The starting design was a helical minibinder of 73 residues that could not be placed with confidence on its target, a GNAT family acetyltransferase from Promicromonosporaceae. Every structure here was predicted, and every judgment of binding was inferred from those models rather than measured.

Target sequence: MTATATLPAPTGPEGLTVDAVAWDDPVAAGLRAAQEAEMAMRYGGVDEAPAIDPRSIVVTLVARLDGRPVGSVAVRDVSGTDDRRGRGTTHPAATGEVKRLYVDGDARGRGVARRLMGELERSARQVGFRRFVLETGTAQPEAIALYEAIGYEPIESFGDHTGFEQQRCYGKRI

Starting design: DLLKEFFKGLGLTDEEAKVVMKLFEMMLKKFFNSSFDDDESFEDRWKKFLKKFLKKADAFLDYKKASKKSSSQ

Here is the predicted structure of the unmutated complex.
């Protein structure tokens, strides 16, 4: 077990790299399509969300194990936008919403998602974000366990999934 | 099943065809369950649906091709 002494470095399995890409990068888009296929297999095609405006995307990351793409995540800027809680409130300044965290099934349990989230937080912090929010499903206990382990806490539901009994929202000051 | 055989005729593996079929089914379900904007014709909505589906299927297949290259290297 080895750690650097100069700054917190992303940790993960050997051969794991994380790179920033455009939202419409073909590999990132392919991982999102794989996620959608998997969600359809697990949940029977539940309508998750309206289309994301690509111009709101701040960072998109792709993780690779030994050059093989295995996961992705993005964050969009929701600062000052309607939080869809039904009372006219908005998300605070400097708020990012984590979107489309996905790790391919063959790569799970190897620290990839934790590494992606750490790099996402680091990248967003560098451009001035101070908090992240996200939504996840109660049928995804491994995602909930991850978010709690890296310091996310439950928050009041927001977004287009308000009212879905099987959805949870989480937040973290980053 | 006829659509599945069509995709296999395009050179997809059984696994690829199954996944693409599931994506189509999921997106079709959403298309028919969506609230309609009264200002958009069914034909325009259908064309947009097909364009989105084909784009998503291409992205998935390109990802699977990239994933397979590590085994042949």
């Amino acid at each position: 077990m080895t750690a650097t002494a100069t700054l917190p470095a992303p940790t993960g399995p050997e051969g794991l790299t994380v790179d920033a890409v455009a939202w419409d990068d073909p590999v990132a888009a392919g991982l999102r399509a794989a996620q959608e296929a998997e969600m359809a297999m697990r949940y029977g095609g539940v309508d998750e969300a309206p289309a994301i405006d690509p111009r709101s995307i701040v960072v998109t990351l792709v993780a690779r194990l030994d050059g093989r793409p295995v996961g992705s995540v993005a964050v969009r800027d929701v600062s000052g936008t309607d939080d869809r809680r039904g009372r006219g409130t908005t998300h605070p300044a400097a708020t990012g919403e984590v979107k489309r965290l996905y790790v391919d099934g063959d790569a799970r349990g190897r620290g990839v998602a934790r590494r992606l989230m750490g790099e996402l937080e680091r990248s967003a912090r560098q451009v001035g974000f101070r908090r992240f929010v996200l939504e996840t499903g109660t049928a995804q206990p491994e995602a909930i366990a991850l978010y709690e382990a890296i310091g996310y806490e439950p928050i009041e539901s927001f977004g287009d999934h308000t009212g879905f009994e099987q959805q949870r929202c989480y937040g973290k000051r980053i | 099943d006829l659509l599945k055989e069509f995709f296999k005729g395009l050179g997809l593996t059984d696994e690829e065809a199954k996944v693409v079929m599931k994506l189509f089914e999921m997106m079709l379900k959403k298309f028919f369950n969506s609230s309609f904007d009264d200002d958009e014709s069914f034909e325009d909505r259908w064309k947009k649906f097909l364009k989105k589906f084909l784009k998503k299927a291409d992205a998935f297949l390109d990802y699977k091709k990239a994933s397979k290259k590590s085994s042949s290297q």

Each trial was compared with the parent sequence, the best design up to that point. The first made Tyr63Asn in the binder's third helix, where the uncertain pose left the tyrosine's partners unknown. It was predicted to be damaging. The variant had no reliable placement either, so contacts could not explain the result.

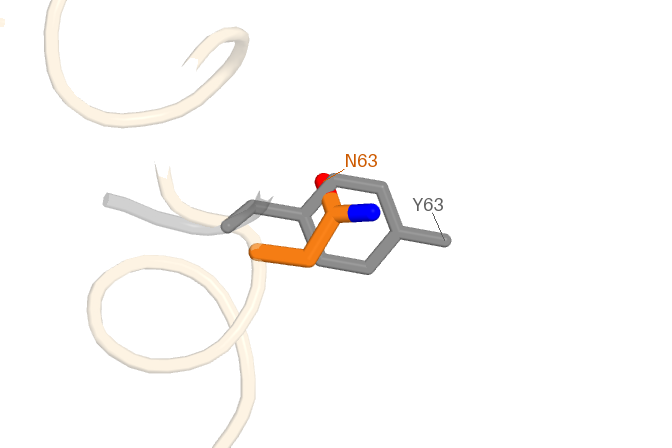
Tyr63Asn, with the old binder laid onto the new pose, the old side chain gray and the new one orange; target residues, blue elsewhere, are too distant to draw. Throughout, dashed lines are the polar contacts of just the one model drawn; the description keeps to bonds found in a majority of the models.

Lys18Trp+Ser70Glu changed the second and third helices, again without known contacts. The pair was expected to hurt. The pose stayed unresolved, and the effects of the added ring and the added acid could not be separated.

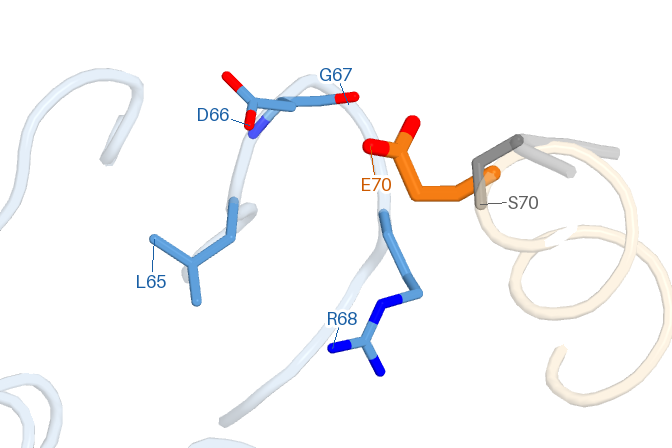
Ser70Glu beside target Leu65, Asp66, Gly67 and Arg68.

Leu23Met+Ser67Arg put a flexible nonpolar chain in the second helix and a long cation in the third. These mutations were predicted to be harmless, but brought neither a gain nor a settled pose and were not kept.

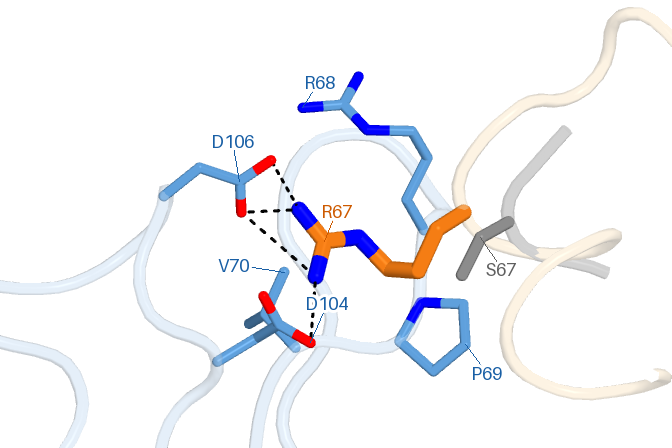
Ser67Arg with target Arg68, Pro69, Val70, Asp104 and Asp106.

Phe60Ile traded an aromatic ring in the third helix for a smaller, branched side chain. The exchange was predicted to be harmful. Lost nonpolar surface may have mattered, although no dependable pose supported that reading.

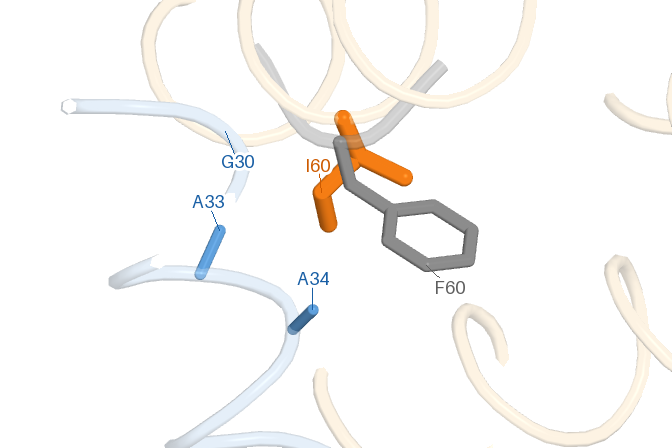
Phe60Ile near target Gly30, Ala33 and Ala34.

Tyr63Arg returned to the third helix's tyrosine, this time adding a positive charge. It was expected to hurt. Placement remained uncertain, but together with the asparagine result, it suggested that the aromatic ring was useful.

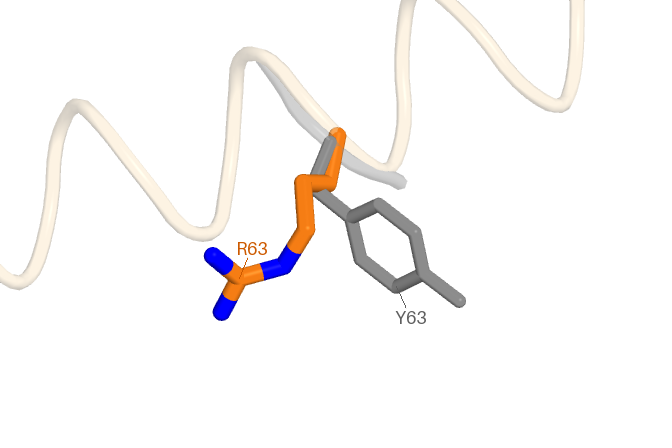
Tyr63Arg, with the old binder laid onto the new pose and no target residue near enough to draw.

Ser70Ala removed a hydroxyl near the end of the still unplaced binder. It was predicted to be advantageous and entered the parent sequence. A confident pose emerged, with Ala70 resting against target Arg68. Alanine may have steadied the helix while offering a small nonpolar surface to the arginine's hydrocarbon stem.

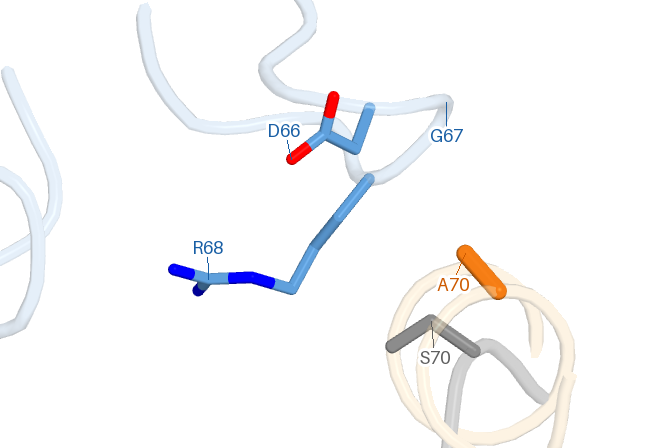
Ser70Ala beside target Asp66, Gly67 and Arg68.

Lys18Arg+Ala70Pro altered that contact with target Arg68, along with a lysine lying against target Met41. The combination was predicted to be damaging. Neither new residue held a steady contact, binder Ser67 lost target Arg68, and binder Leu23 shifted from target Ala33 to Glu36. Proline plausibly distorted the helix, though neither mutation was tested alone.

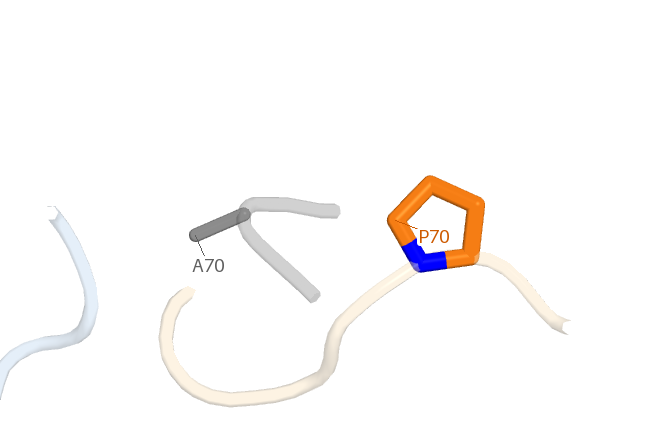
Ala70Pro, with the old binder laid onto the new pose and no target residue within drawing range.

In Met26Lys+Asp58Glu, the methionine had leaned on target Glu36, while the aspartate had no consistent partner. This trial was expected to hurt badly, and the pose became uncertain. Position 26 may need nonpolar packing even beside an acidic residue, but Asp58Glu could have contributed.

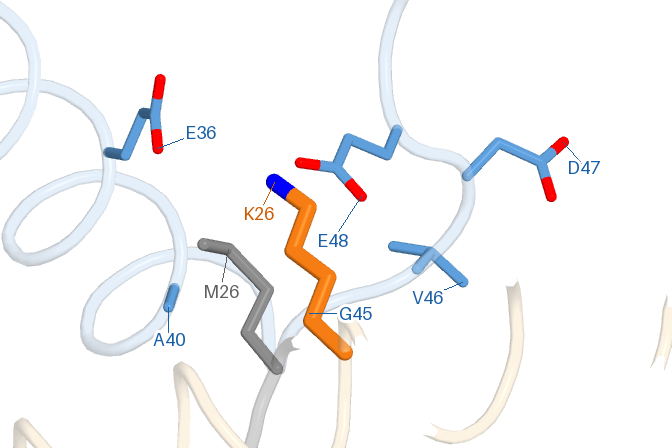
Met26Lys among target Glu36, Ala40, Val46, Asp47 and Glu48.

Asn33Lys lengthened a second-helix residue that had made no lasting contact with the target. The mutation was predicted to be helpful and was carried forward. Lys33 formed a salt bridge with target Glu48, and binder Ala70 gained contact with target Gly67. The lysine's reach and charge probably suited the acidic loop around Glu48.

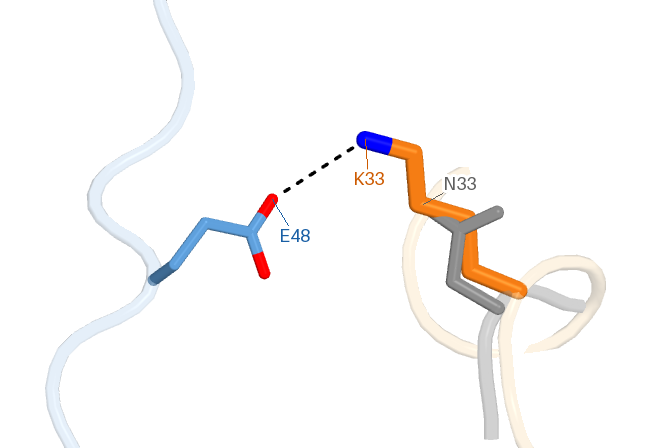
Asn33Lys with target Glu48.

Val19Ile added one carbon to a side chain that only grazed target Ala37 and Met41. It was predicted to be severely damaging. The binder could no longer be placed reliably, perhaps because there was no room for extra bulk, though such light contacts hardly explained so large an effect.

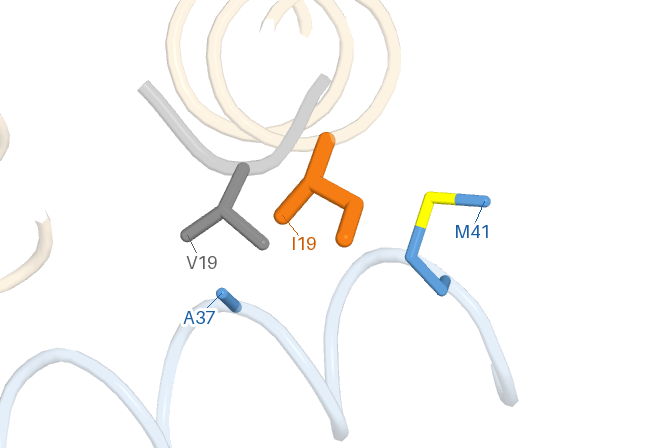
Val19Ile next to target Ala37 and Met41.

Lys33Gly removed the side chain that bridged to target Glu48. The change was expected to hurt greatly, and no clear pose survived. Since asparagine had supported a pose without that bridge, glycine's tendency to loosen helices probably added to the cost of losing the charge.

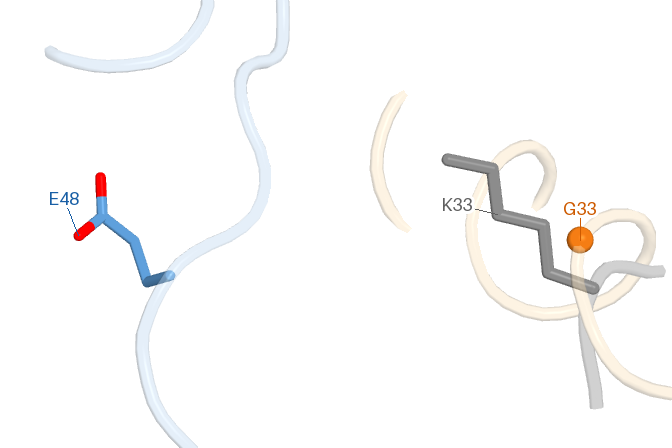
Lys33Gly with target Glu48.

Leu23Ser put a small polar residue where leucine had covered target Ala33 and Ala37. It was predicted to be very harmful, leaving the placement in doubt. The two alanines lie a helical turn apart and likely form a nonpolar patch that serine was too short and polar to cover.

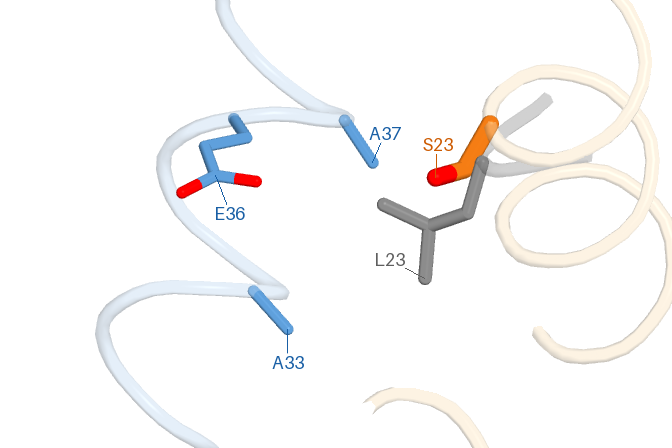
Leu23Ser laid onto the earlier design's pose, with target Ala33, Glu36 and Ala37.

Lys48Ser+Ser67Ala replaced a binder lysine with no stable target contact and a serine that touched target Arg68. The pair was expected to help, and both joined the parent sequence. Ser48 still had no regular partner, whereas Ala67 met target Pro69 as well as Arg68. That made the alanine the likelier contributor, although no variant isolated it.

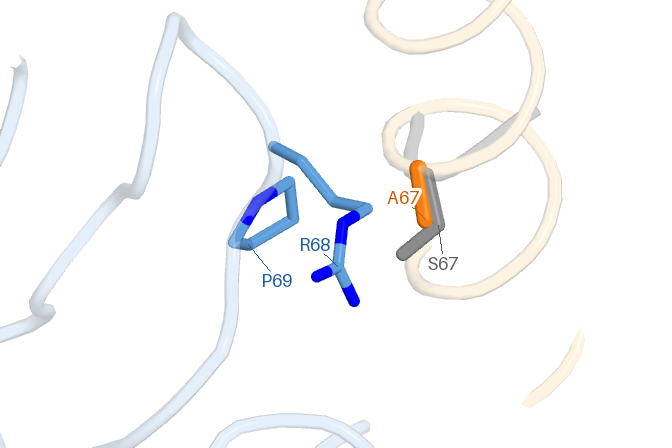
Ser67Ala against target Arg68 and Pro69.

Phe60Trp enlarged the ring that sat on target Ala34. This was predicted to be harmful. Trp60 reached both target Ala33 and Ala34, and some contacts appeared elsewhere, but binder Lys22, Leu23 and Ala66 lost target Ala37, Ala33 and Pro69, respectively. The larger ring seemed to rearrange its neighbors. Given the earlier isoleucine result, phenylalanine appeared to be the best fit of the three.

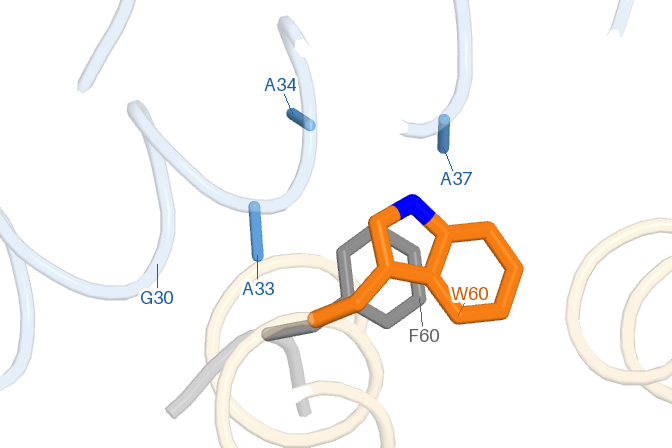
Phe60Trp with target Gly30, Ala33, Ala34 and Ala37.

Asp39Asn neutralized a binder loop residue that had no persistent contact with the target. It was predicted to be tolerated, with no real change, and the parent sequence stood. The asparagine found no partner either, consistent with a position outside the interface.

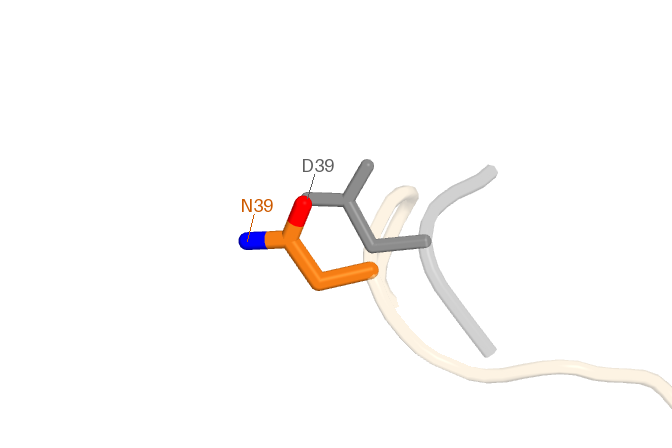
Asp39Asn, with no target residue close enough to draw.

Ala67Lys placed a long, charged chain where alanine had nestled against target Arg68 and Pro69. The mutation was predicted to be highly damaging. Confidence in the pose vanished, possibly through crowding or repulsion from the arginine. An arginine at binder position 67 had been tolerated alongside Leu23Met, but that design had no settled interface to disrupt.

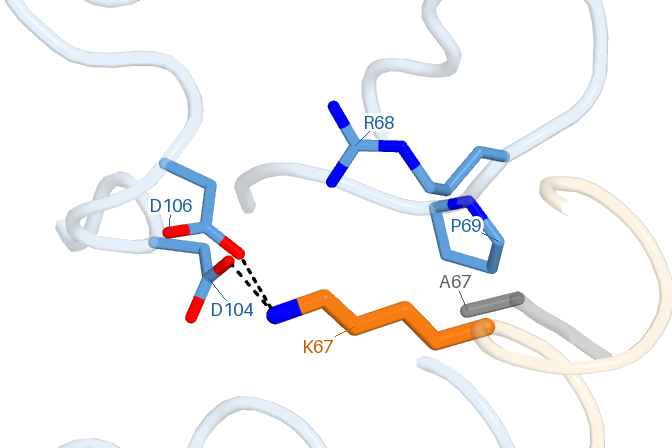
Ala67Lys near target Arg68, Pro69, Asp104 and Asp106.

Ala59Tyr+Ala66Arg enlarged two alanines that had touched target Ala29 and Pro69, respectively. Together they were expected to hurt severely, and the binder lost its defined position. Either bulky side chain could have kept the third helix from approaching the target closely.

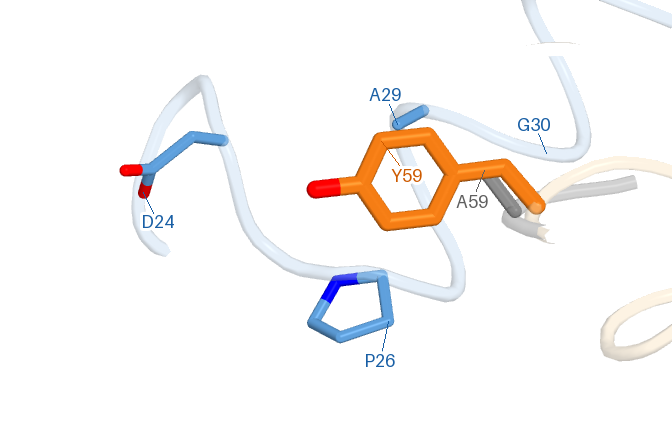
Ala59Tyr with target Asp24, Pro26, Ala29 and Gly30.

Met26Ile+Asp62Val replaced the methionine on target Glu36 and an aspartate that just brushed target Pro26. This combination was predicted to be advantageous and was retained. Binder Ile26 contacted target Glu36 and Ala40, while Val62 settled against the target's proline. Branched nonpolar side chains probably fitted these surfaces better, though their separate contributions were unknown.

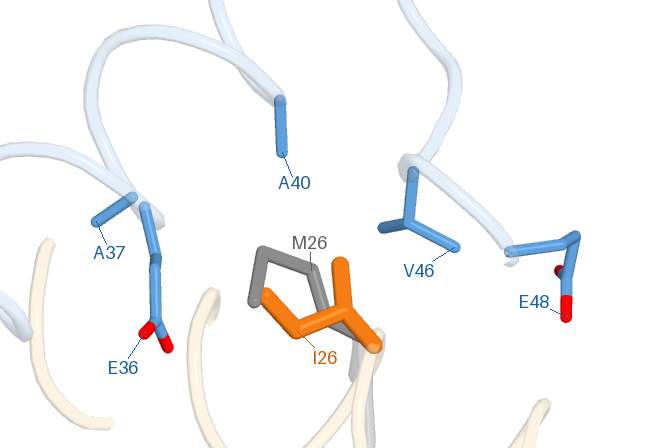
Met26Ile among target Glu36, Ala37, Ala40, Val46 and Glu48.

The best design overall carried Met26Ile+Asn33Lys+Lys48Ser+Asp62Val+Ser67Ala+Ser70Ala. It had a confidently modelled interface and was predicted to be a far better binder than the starting design.

Final sequence: DLLKEFFKGLGLTDEEAKVVMKLFEIMLKKFFKSSFDDDESFEDRWKSFLKKFLKKADAFLVYKKAAKKASSQ

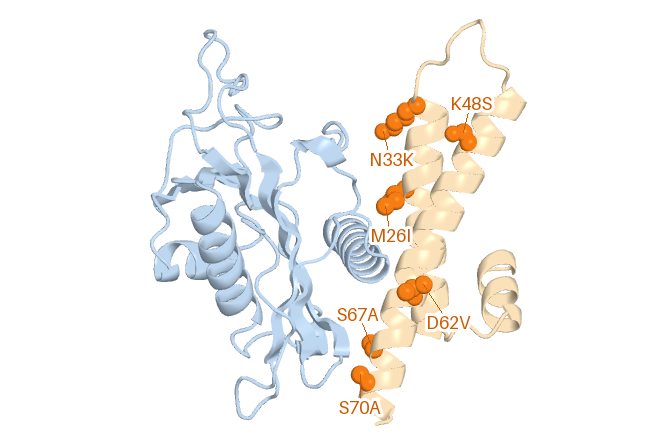
The final complex, with the target pale blue, the binder pale orange and side chains that differ from the start as orange spheres.

The predictions favored two binder helices lying against the target's alanine-rich helix, from Pro26 to Met41. On the binder's second helix, that meant valine rather than isoleucine at 19 and nonpolar side chains at 23 and 26, with Lys18, Lys22 and Lys30 resting on target Ala37, Ala40, Met41 and Val46. Lysine was also preferred at binder position 33, although its salt bridge to target Glu48 was not among the final contacts.

On the binder's third helix, the models favored phenylalanine at 60 and tyrosine at 63. In the final complex, Tyr63 touched target Gly30, Leu31, Ala34 and Pro69 and hydrogen-bonded to target Asp104. Binder Lys56 formed a salt bridge with target Glu36, and binder Val62 covered target Pro26. Alanines suited binder positions 59, 66, 67 and 70, where the helix met target Ala29 and the stretch from Gly67 to Pro69. The predictions argued against bulky or charged residues at those close contacts, polar replacements at 23 or 26, and glycine or proline within the contacting helices, although several of these cautions rested on paired mutations.